Student: The target is the 4Fe-4S cluster-binding subunit of a bacterial molybdopterin oxidoreductase.

Its sequence: MKKELICISCPLGCHLTVDADNKTVTGNTCKRGEVYGLNEVINPVRVITSTVKIEGARLPVLPVKTNGAIPKSLNFEAIKVINDVICKAPIKVGDIIIKDILGTGVDVVASRSLN

The starting 94-residue minibinder: PLPNPIVVLGNAFGLSEEEIEELADAILEEEDREEFFRDVAEELGLDDDYAEIGIAMADRIFMYMEEPEKVTEDEMKNMIEEIEAFGVAVKAAQ

Predicted complex (target, then binder):
Amino acid sequence: MKKELICISCPLGCHLTVDADNKTVTGNTCKRGEVYGLNEVINPVRVITSTVKIEGARLPVLPVKTNGAIPKSLNFEAIKVINDVICKAPIKVGDIIIKDILGTGVDVVASRSLN
Amino acid sequence: PLPNPIVVLGNAFGLSEEEIEELADAILEEEDREEFFRDVAEELGLDDDYAEIGIAMADRIFMYMEEPEKVTEDEMKNMIEEIEAFGVAVKAAQ
């Protein structure tokens, strides 16, 4: 599937052709036009994996992950929110650690049970 | 200056200097990170909880390596402190 866009990343206003199936952009004159075109057509998403501090467990940290992919542009904001969490044992795998992170509709859940 | 987080993670598992170099290579690919820590946990007689935490810490290190300009000194210090605390628990389990 190909889409036609006008690049807004610079004053040239390049006419872009973005091929979503092959993840390619043509018509751009700079790298920012390529990135803009892909982002407007292909919204990369990623599952975030990290640790949080846990009190009262056999280990001092609990592995966590998002239970769905969130936009890659939110990765570092999400990790900041995750890294501030301190939870308390017991925790069971799948327990919601953070509900609806950054308004994405995606939860952060425990990857492991810890007692 | 803050220590290299790959070295800190390797030291948490008691890895040799050569094994830490292997970790530095493995960290670049998701499947290699997972295999590395499952193998390390098995060799040390540690359960899957230790492997999963090592993997999650390595994933966080790789994410910070991709765009280090987005990481504050406090965030790096917090990660290092978490890894060091985990390392105490790893050594106590052996």
């Amino acid at each position: 599937m190909k889409k036609e866009l006008i690049c807004i990343s610079c004053p040239l206003g390049c006419h872009l052709t973005v091929d979503a199936d092959n993840k390619t952009v043509t018509g751009n004159t700079c790298k920012r036009g390529e990135v803009y075109g892909l982002n407007e057509v292909i919204n990369p998403v990623r599952v975030i994996t990290s640790t949080v501090k846990i009190e009262g467990a056999r280990l001092p940290v609990l592995p966590v992950k998002t239970n769905g992919a969130i936009p890659k542009s939110l990765n570092f904001e999400a990790i900041k929110v995750i890294n501030d969490v301190i939870c308390k044992a017991p925790i069971k795998v799948g327990d919601i650690i953070i509900k609806d992170i950054l308004g994405t509709g995606v939860d952060v859940v425990a990857s492991r049970s810890l007692n | 200056p803050l220590p290299n987080p790959i070295v800190v993670l390797g030291n948490a598992f008691g890895l040799s200097e050569e094994e830490i170099e292997e970790l530095a290579d493995a960290i670049l690919e998701e499947e290699d990170r997972e295999e590395f820590f499952r193998d390390v946990a098995e060799e040390l007689g540690l359960d899957d909880d230790y492997a999963e935490i090592g993997i999650a810490m390595a994933d966080r290190i790789f994410m910070y390596m991709e765009e280090p300009e987005k990481v504050t000194e406090d965030e790096m210090k917090n990660m290092i402190e978490e890894i060091e605390a985990f390392g105490v628990a790893v050594k106590a389990a052996q």

Where do they meet?

Tutor: The binder's fourth and fifth helices cover target strands around Thr51 and Val61, a helix bearing Phe76, and loops bearing Arg58 and Arg112. All structures and binding effects here are computed rather than measured, and may be mistaken.

Student: What does D47Q/D49E do to affinity?

Tutor: It reduces predicted affinity. Binder Asp47's salt bridge to target Arg58 becomes a hydrogen bond, while Glu49 still pairs with target Arg58 and Arg112. The lost charge may matter, but neither substitution is tested alone. The starting sequence remains the working design.

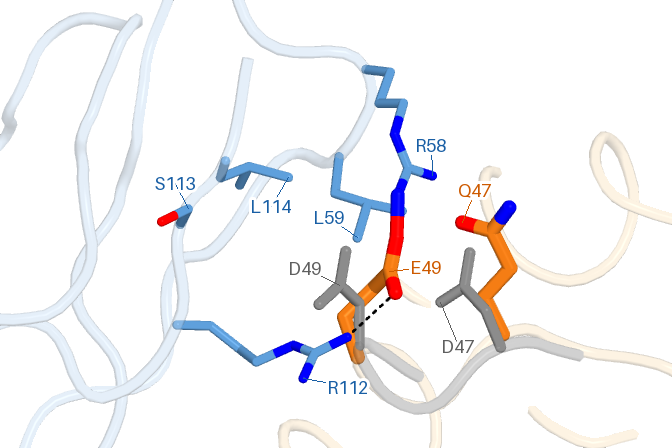
D47Q/D49E near Arg58 and Arg112, with old side chains gray, new ones orange and target residues blue. In every panel, a dashed line is a polar contact in that particular model; some don't hold up in repeat predictions, and the text doesn't count them.

Student: Does E52D/E75D weaken or strengthen the association?

Tutor: Neither, in the model. The shorter acids still serve: Asp52 gains a salt bridge to target Arg112, and Asp75 keeps one to target Lys80. The pair is not retained.

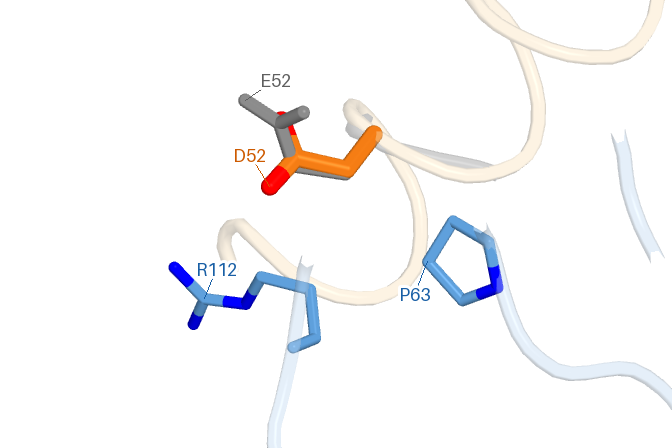
E52D beside target Pro63 and Arg112.

Student: Rate E67R/F86I: helps, hurts, or neutral?

Tutor: It hurts predicted binding. Arg67 still touches target Phe76, and Ile86 sits more firmly against target Pro60 and Val61, but binder Tyr64 loses its hydrogen bond to target Asn83. These contacts give no clear cause.

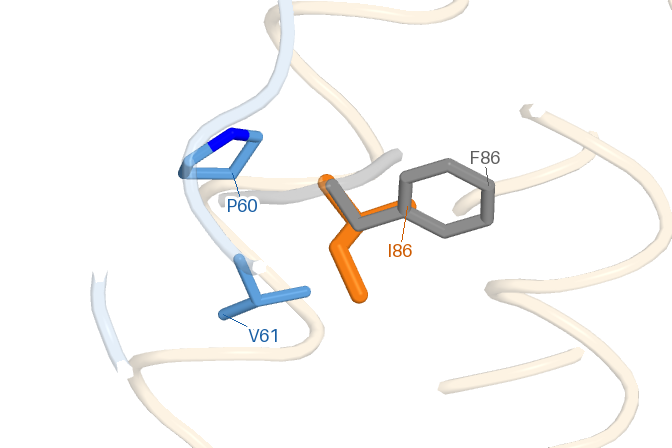
F86I beside target Pro60 and Val61.

Student: Tell me plainly whether E82Q helps or harms binding.

Tutor: It is predicted to help, and becomes the working design. In the binder's fifth helix, Gln82 keeps the hydrogen bond to target Thr51 and the contact with Val61, while leaving Lys53. An uncharged amide is probably cheaper to bury there than an acid.

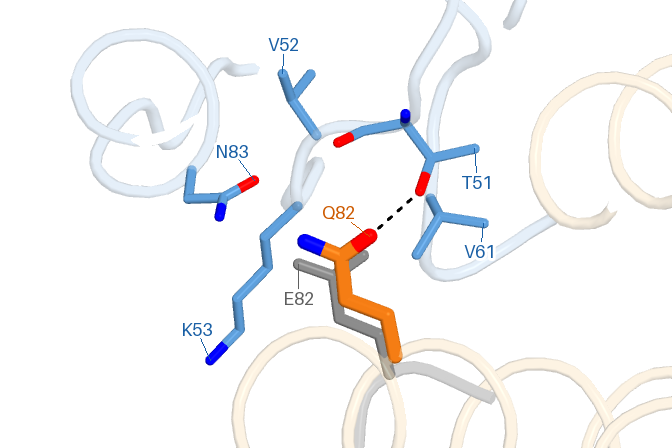
E82Q among target Thr51, Lys53 and Val61.

Student: Is D74S a favourable change?

Tutor: It is computed as neutral and left out. Neither side chain at this fifth-helix position stays in touch with the target.

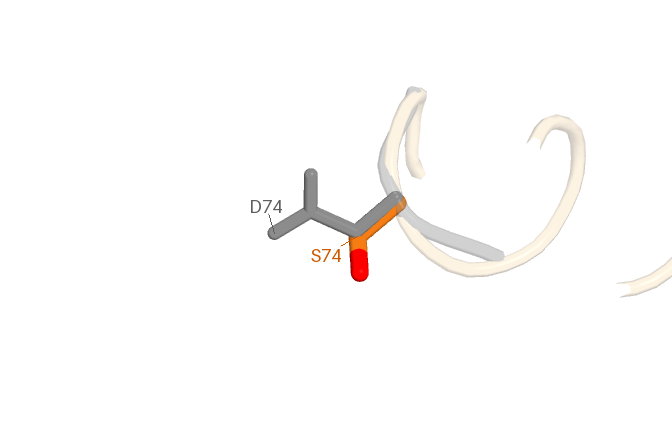
D74S, with no target residue close enough to draw.

Student: Does the M57P/F86M mutant lose affinity?

Tutor: Yes, the predicted loss is large. Binder Met57 rests against target Thr51, which proline does not, and Met86 gives up target Val61, merely grazing Pro60. Proline may also disrupt the fourth helix, though the two effects are not separated.

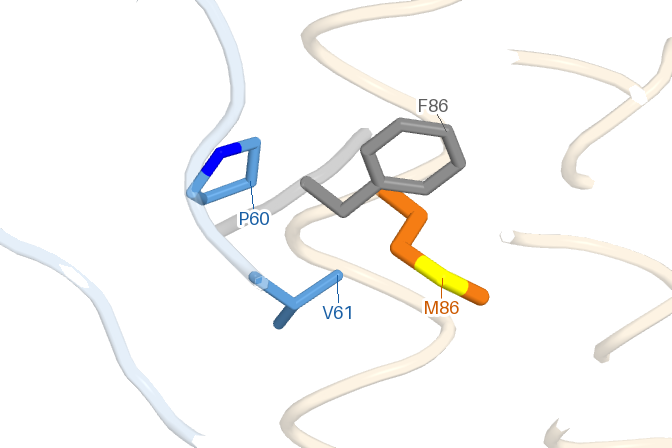
F86M near target Pro60 and Val61.

Student: What does E66L do to affinity?

Tutor: It lowers modelled affinity. Glu66, in the fourth helix, only brushes target Lys72; leucine meets target Tyr36 instead. Binder Met63 loses target Phe76, and binder Arg33 approaches the like-charged target Arg46. The acid may help offset positive charge along this edge.

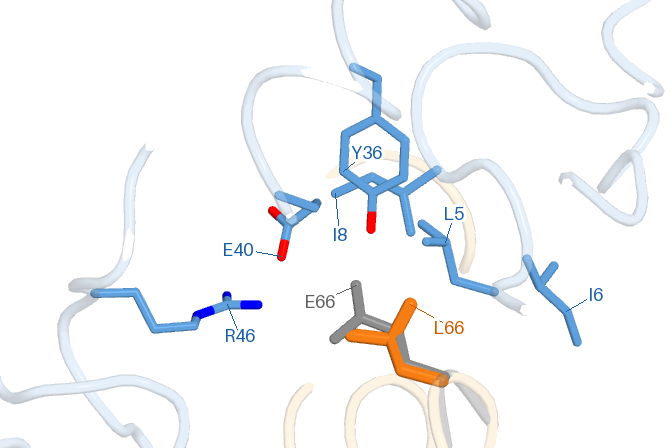
E66L near target Tyr36, Glu40 and Arg46.

Student: Does R60M/Q82K weaken or strengthen the association?

Tutor: The prediction shows neither, so the working design stands. Binder position 60 trades a hydrogen bond to target Asn83 for contact with Ser50 and Ile79. Lys82 bonds to target Thr51's backbone and still touches Val61. Gains and losses could be cancelling.

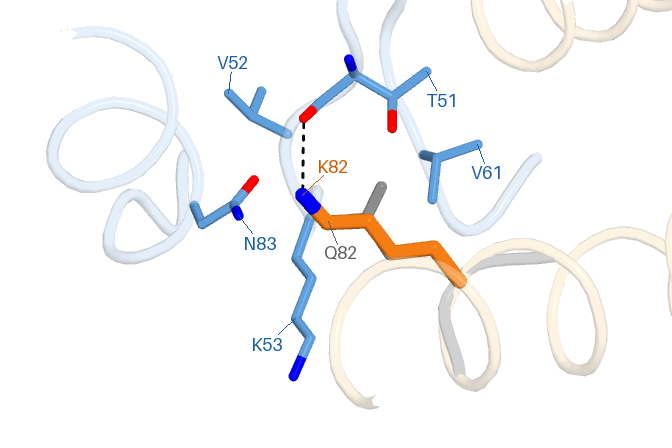
Q82K beside target Thr51, Val52 and Val61.

Student: How do you rate F86Y?

Tutor: It hurts, by prediction. Binder Phe86 leans on target Val61, whereas tyrosine only skims Pro60 and Val61, and binder Met63 loses target Phe76. A hydroxyl seems ill suited to this nonpolar spot.

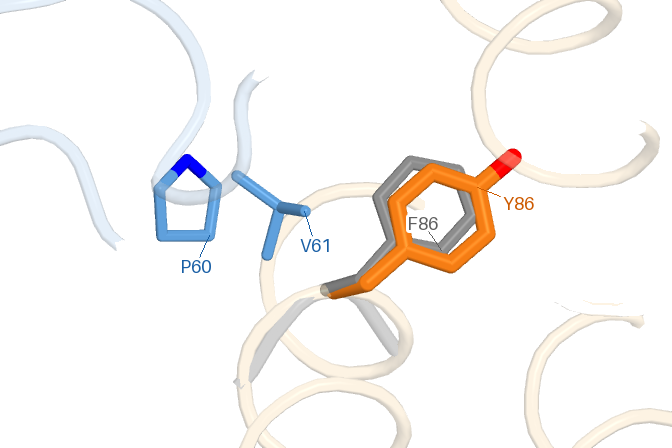
F86Y near target Pro60 and Val61.

Student: Does D49P/Y64L help or harm?

Tutor: It harms computed binding. Pro49 touches target Arg112 but forfeits aspartate's salt bridges to it and Arg58. Leu64 still meets target Phe76, without an aromatic ring. Either loss could contribute.

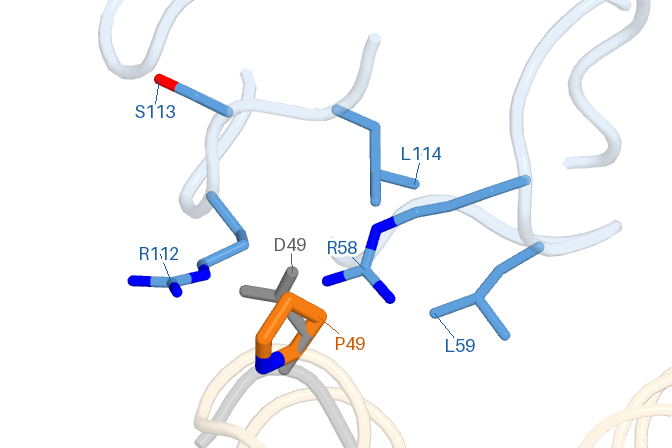
D49P near target Arg58 and Arg112.

Student: Is D47E/K70W favourable?

Tutor: No, it is predicted to be strongly unfavourable. Glu47 keeps the bridge to target Arg58, and Trp70 spreads from target Phe76 onto Lys72 and Asn75. However, binder Met63 loses target Asn75 and Phe76, and binder Asp49 loses target Arg112. The bulky ring may displace its neighbour.

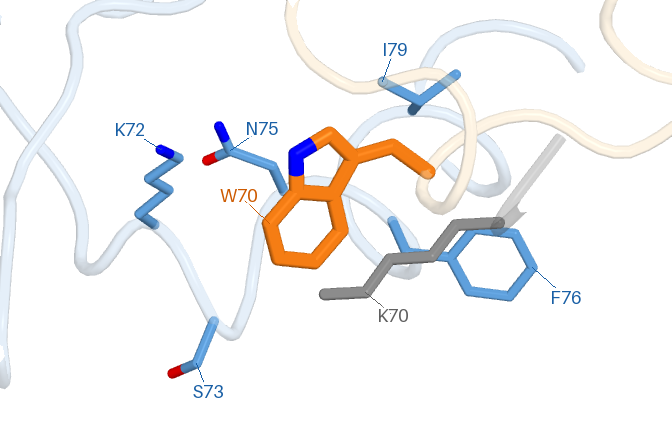
K70W beside target Lys72, Asn75 and Phe76.

Student: Does E66A/E67D lose affinity?

Tutor: Yes, expected affinity falls. Ala66 drops the faint contact with target Lys72, while Asp67 still touches target Phe76. Those small differences explain little, though removing binder Glu66 again accompanies a decline.

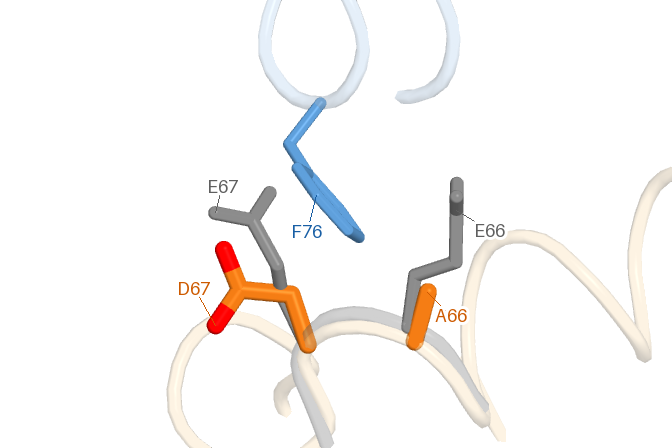
E66A/E67D with target Phe76.

Student: What does M57I/E66R do?

Tutor: It reduces computed affinity. Ile57 scarcely reaches target Thr51. Arg66 bonds to target Asn39's backbone and touches Asn43, but sits near Arg46, where repulsion could outweigh those gains.

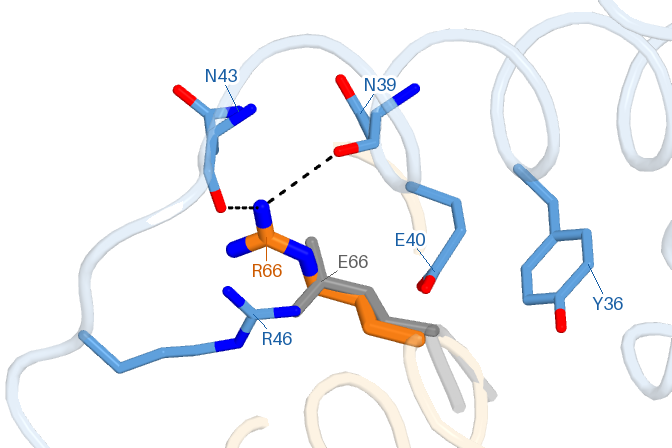
E66R among target Asn39, Asn43 and Arg46.

Student: Does Y50R/Y64F weaken or strengthen the association?

Tutor: It weakens it in the model. Phe64 preserves the contact with target Phe76. Arg50 still meets target Leu59, but brings positive charge near Arg58, and binder Ile53 loses that leucine. Repulsion is plausible, though not isolated.

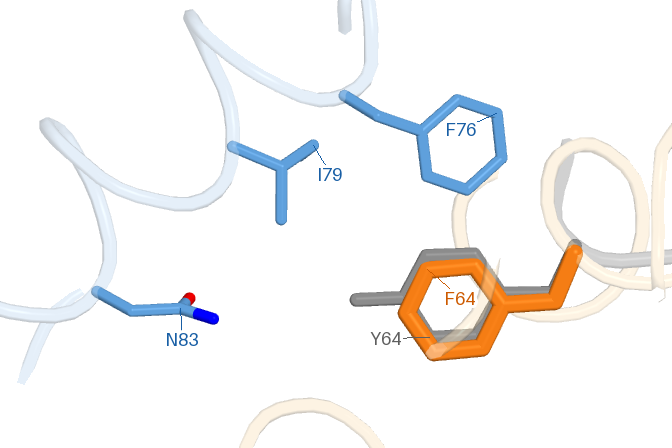
Y64F near target Phe76, Ile79 and Asn83.

Student: How do you rate E75M/N78L?

Tutor: It helps predicted binding, and this mutant becomes the working design. Binder Glu75 touches target Lys80 and hydrogen-bonds to Asn83; methionine settles against Phe76 instead. Leu78, like the asparagine, contacts target Asn83. Binder Arg60 also gains hydrogen bonds to target Ser50 and Thr51. Greasier cover for the target helix may be the benefit, but the substitutions share the credit.

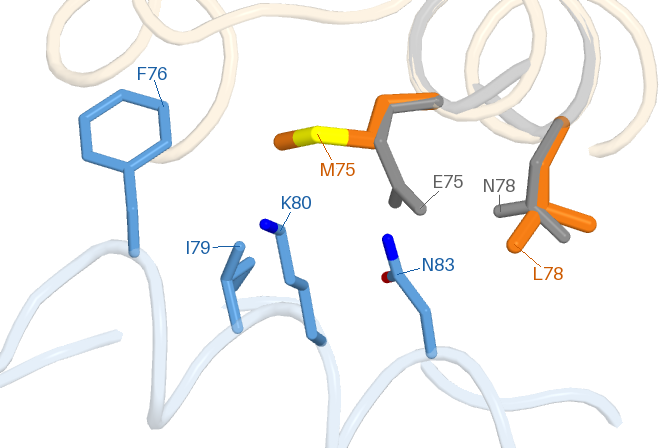
E75M/N78L along target Phe76, Ile79, Lys80 and Asn83.

Student: Does E52I/E66Y help or harm?

Tutor: It is expected to harm binding. Ile52 adds target Pro63 to its contact with Arg112, and Tyr66 meets target Glu40 rather than hovering by Arg46 and Lys72. Both remove acids near positive target residues, which may cost more than the new contacts return.

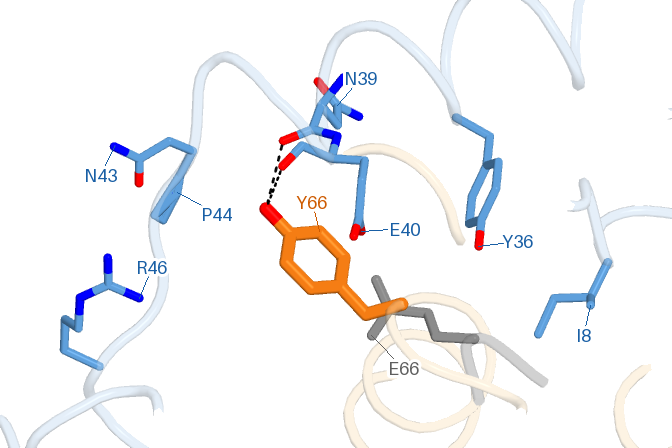
E66Y near target Glu40 and Arg46.

Student: Is Y50W/R60S favourable?

Tutor: No, the model finds it very unfavourable. Trp50 still lies against target Leu59. Ser60 bonds to target Thr49's backbone but gives up arginine's hold on Ser50, Thr51 and Ile79. Since methionine is tolerated here in another pair, length may matter more than charge, though tryptophan could also contribute.

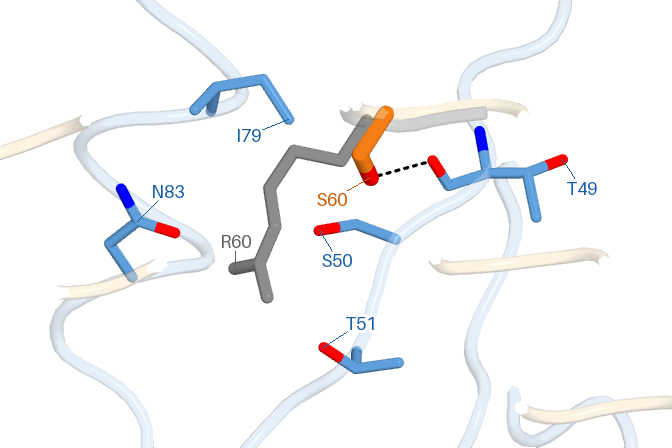
R60S near target Thr49, Ser50, Thr51 and Ile79.

Student: Does A24S/D59N lose affinity?

Tutor: No, predicted affinity is about the same, and the pair is set aside. Binder position 24, in the second helix, stays clear of the target. Asn59 keeps touching target Thr49 and adds a hydrogen bond, while binder Arg60 loses target Ile79.

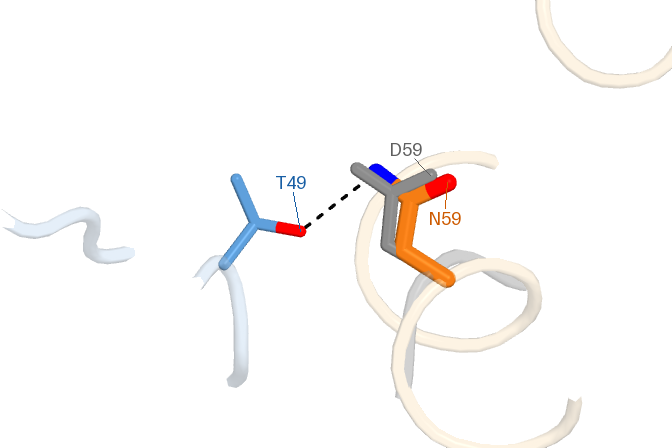
D59N beside target Thr49.

Student: Which design comes out best?

Tutor: The one carrying E75M/N78L/E82Q, predicted to bind far better than the start, with a confidently modelled interface.

Its sequence: PLPNPIVVLGNAFGLSEEEIEELADAILEEEDREEFFRDVAEELGLDDDYAEIGIAMADRIFMYMEEPEKVTEDMMKLMIEQIEAFGVAVKAAQ

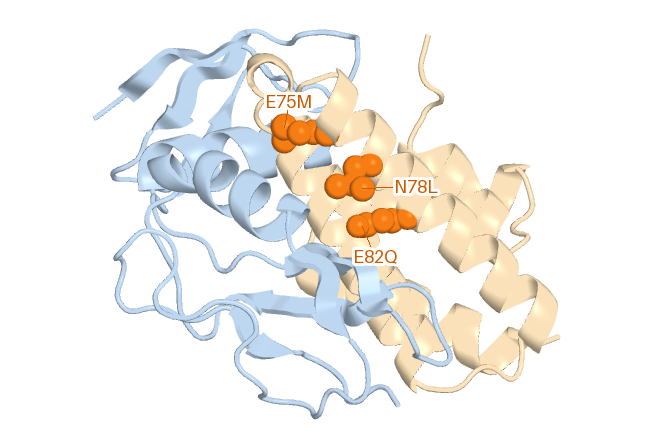
The final complex, with the target pale blue, the binder pale orange and side chains that differ from the start as orange spheres.

Student: So what does this target want from a binder?

Tutor: The predictions favour acids at binder positions 47 and 49, facing target Arg58 and Arg112, and glutamate at 66, near target Arg46 and Lys72. In the middle, binder Tyr50 and Ile53 supply nonpolar cover for target Leu59, while a long side chain at 60 and an uncharged amide at 82 suit the strand around target Thr51. Binder Met63, Tyr64 and Met75 gather around target Phe76, with Leu78 alongside, and methionine at 57 and phenylalanine at 86 appear worth keeping.

The predictions discourage a hydroxyl at binder position 86 and, less certainly because they come from paired substitutions, proline in the fourth helix, great bulk at 70, and positive charge beside the target's arginines.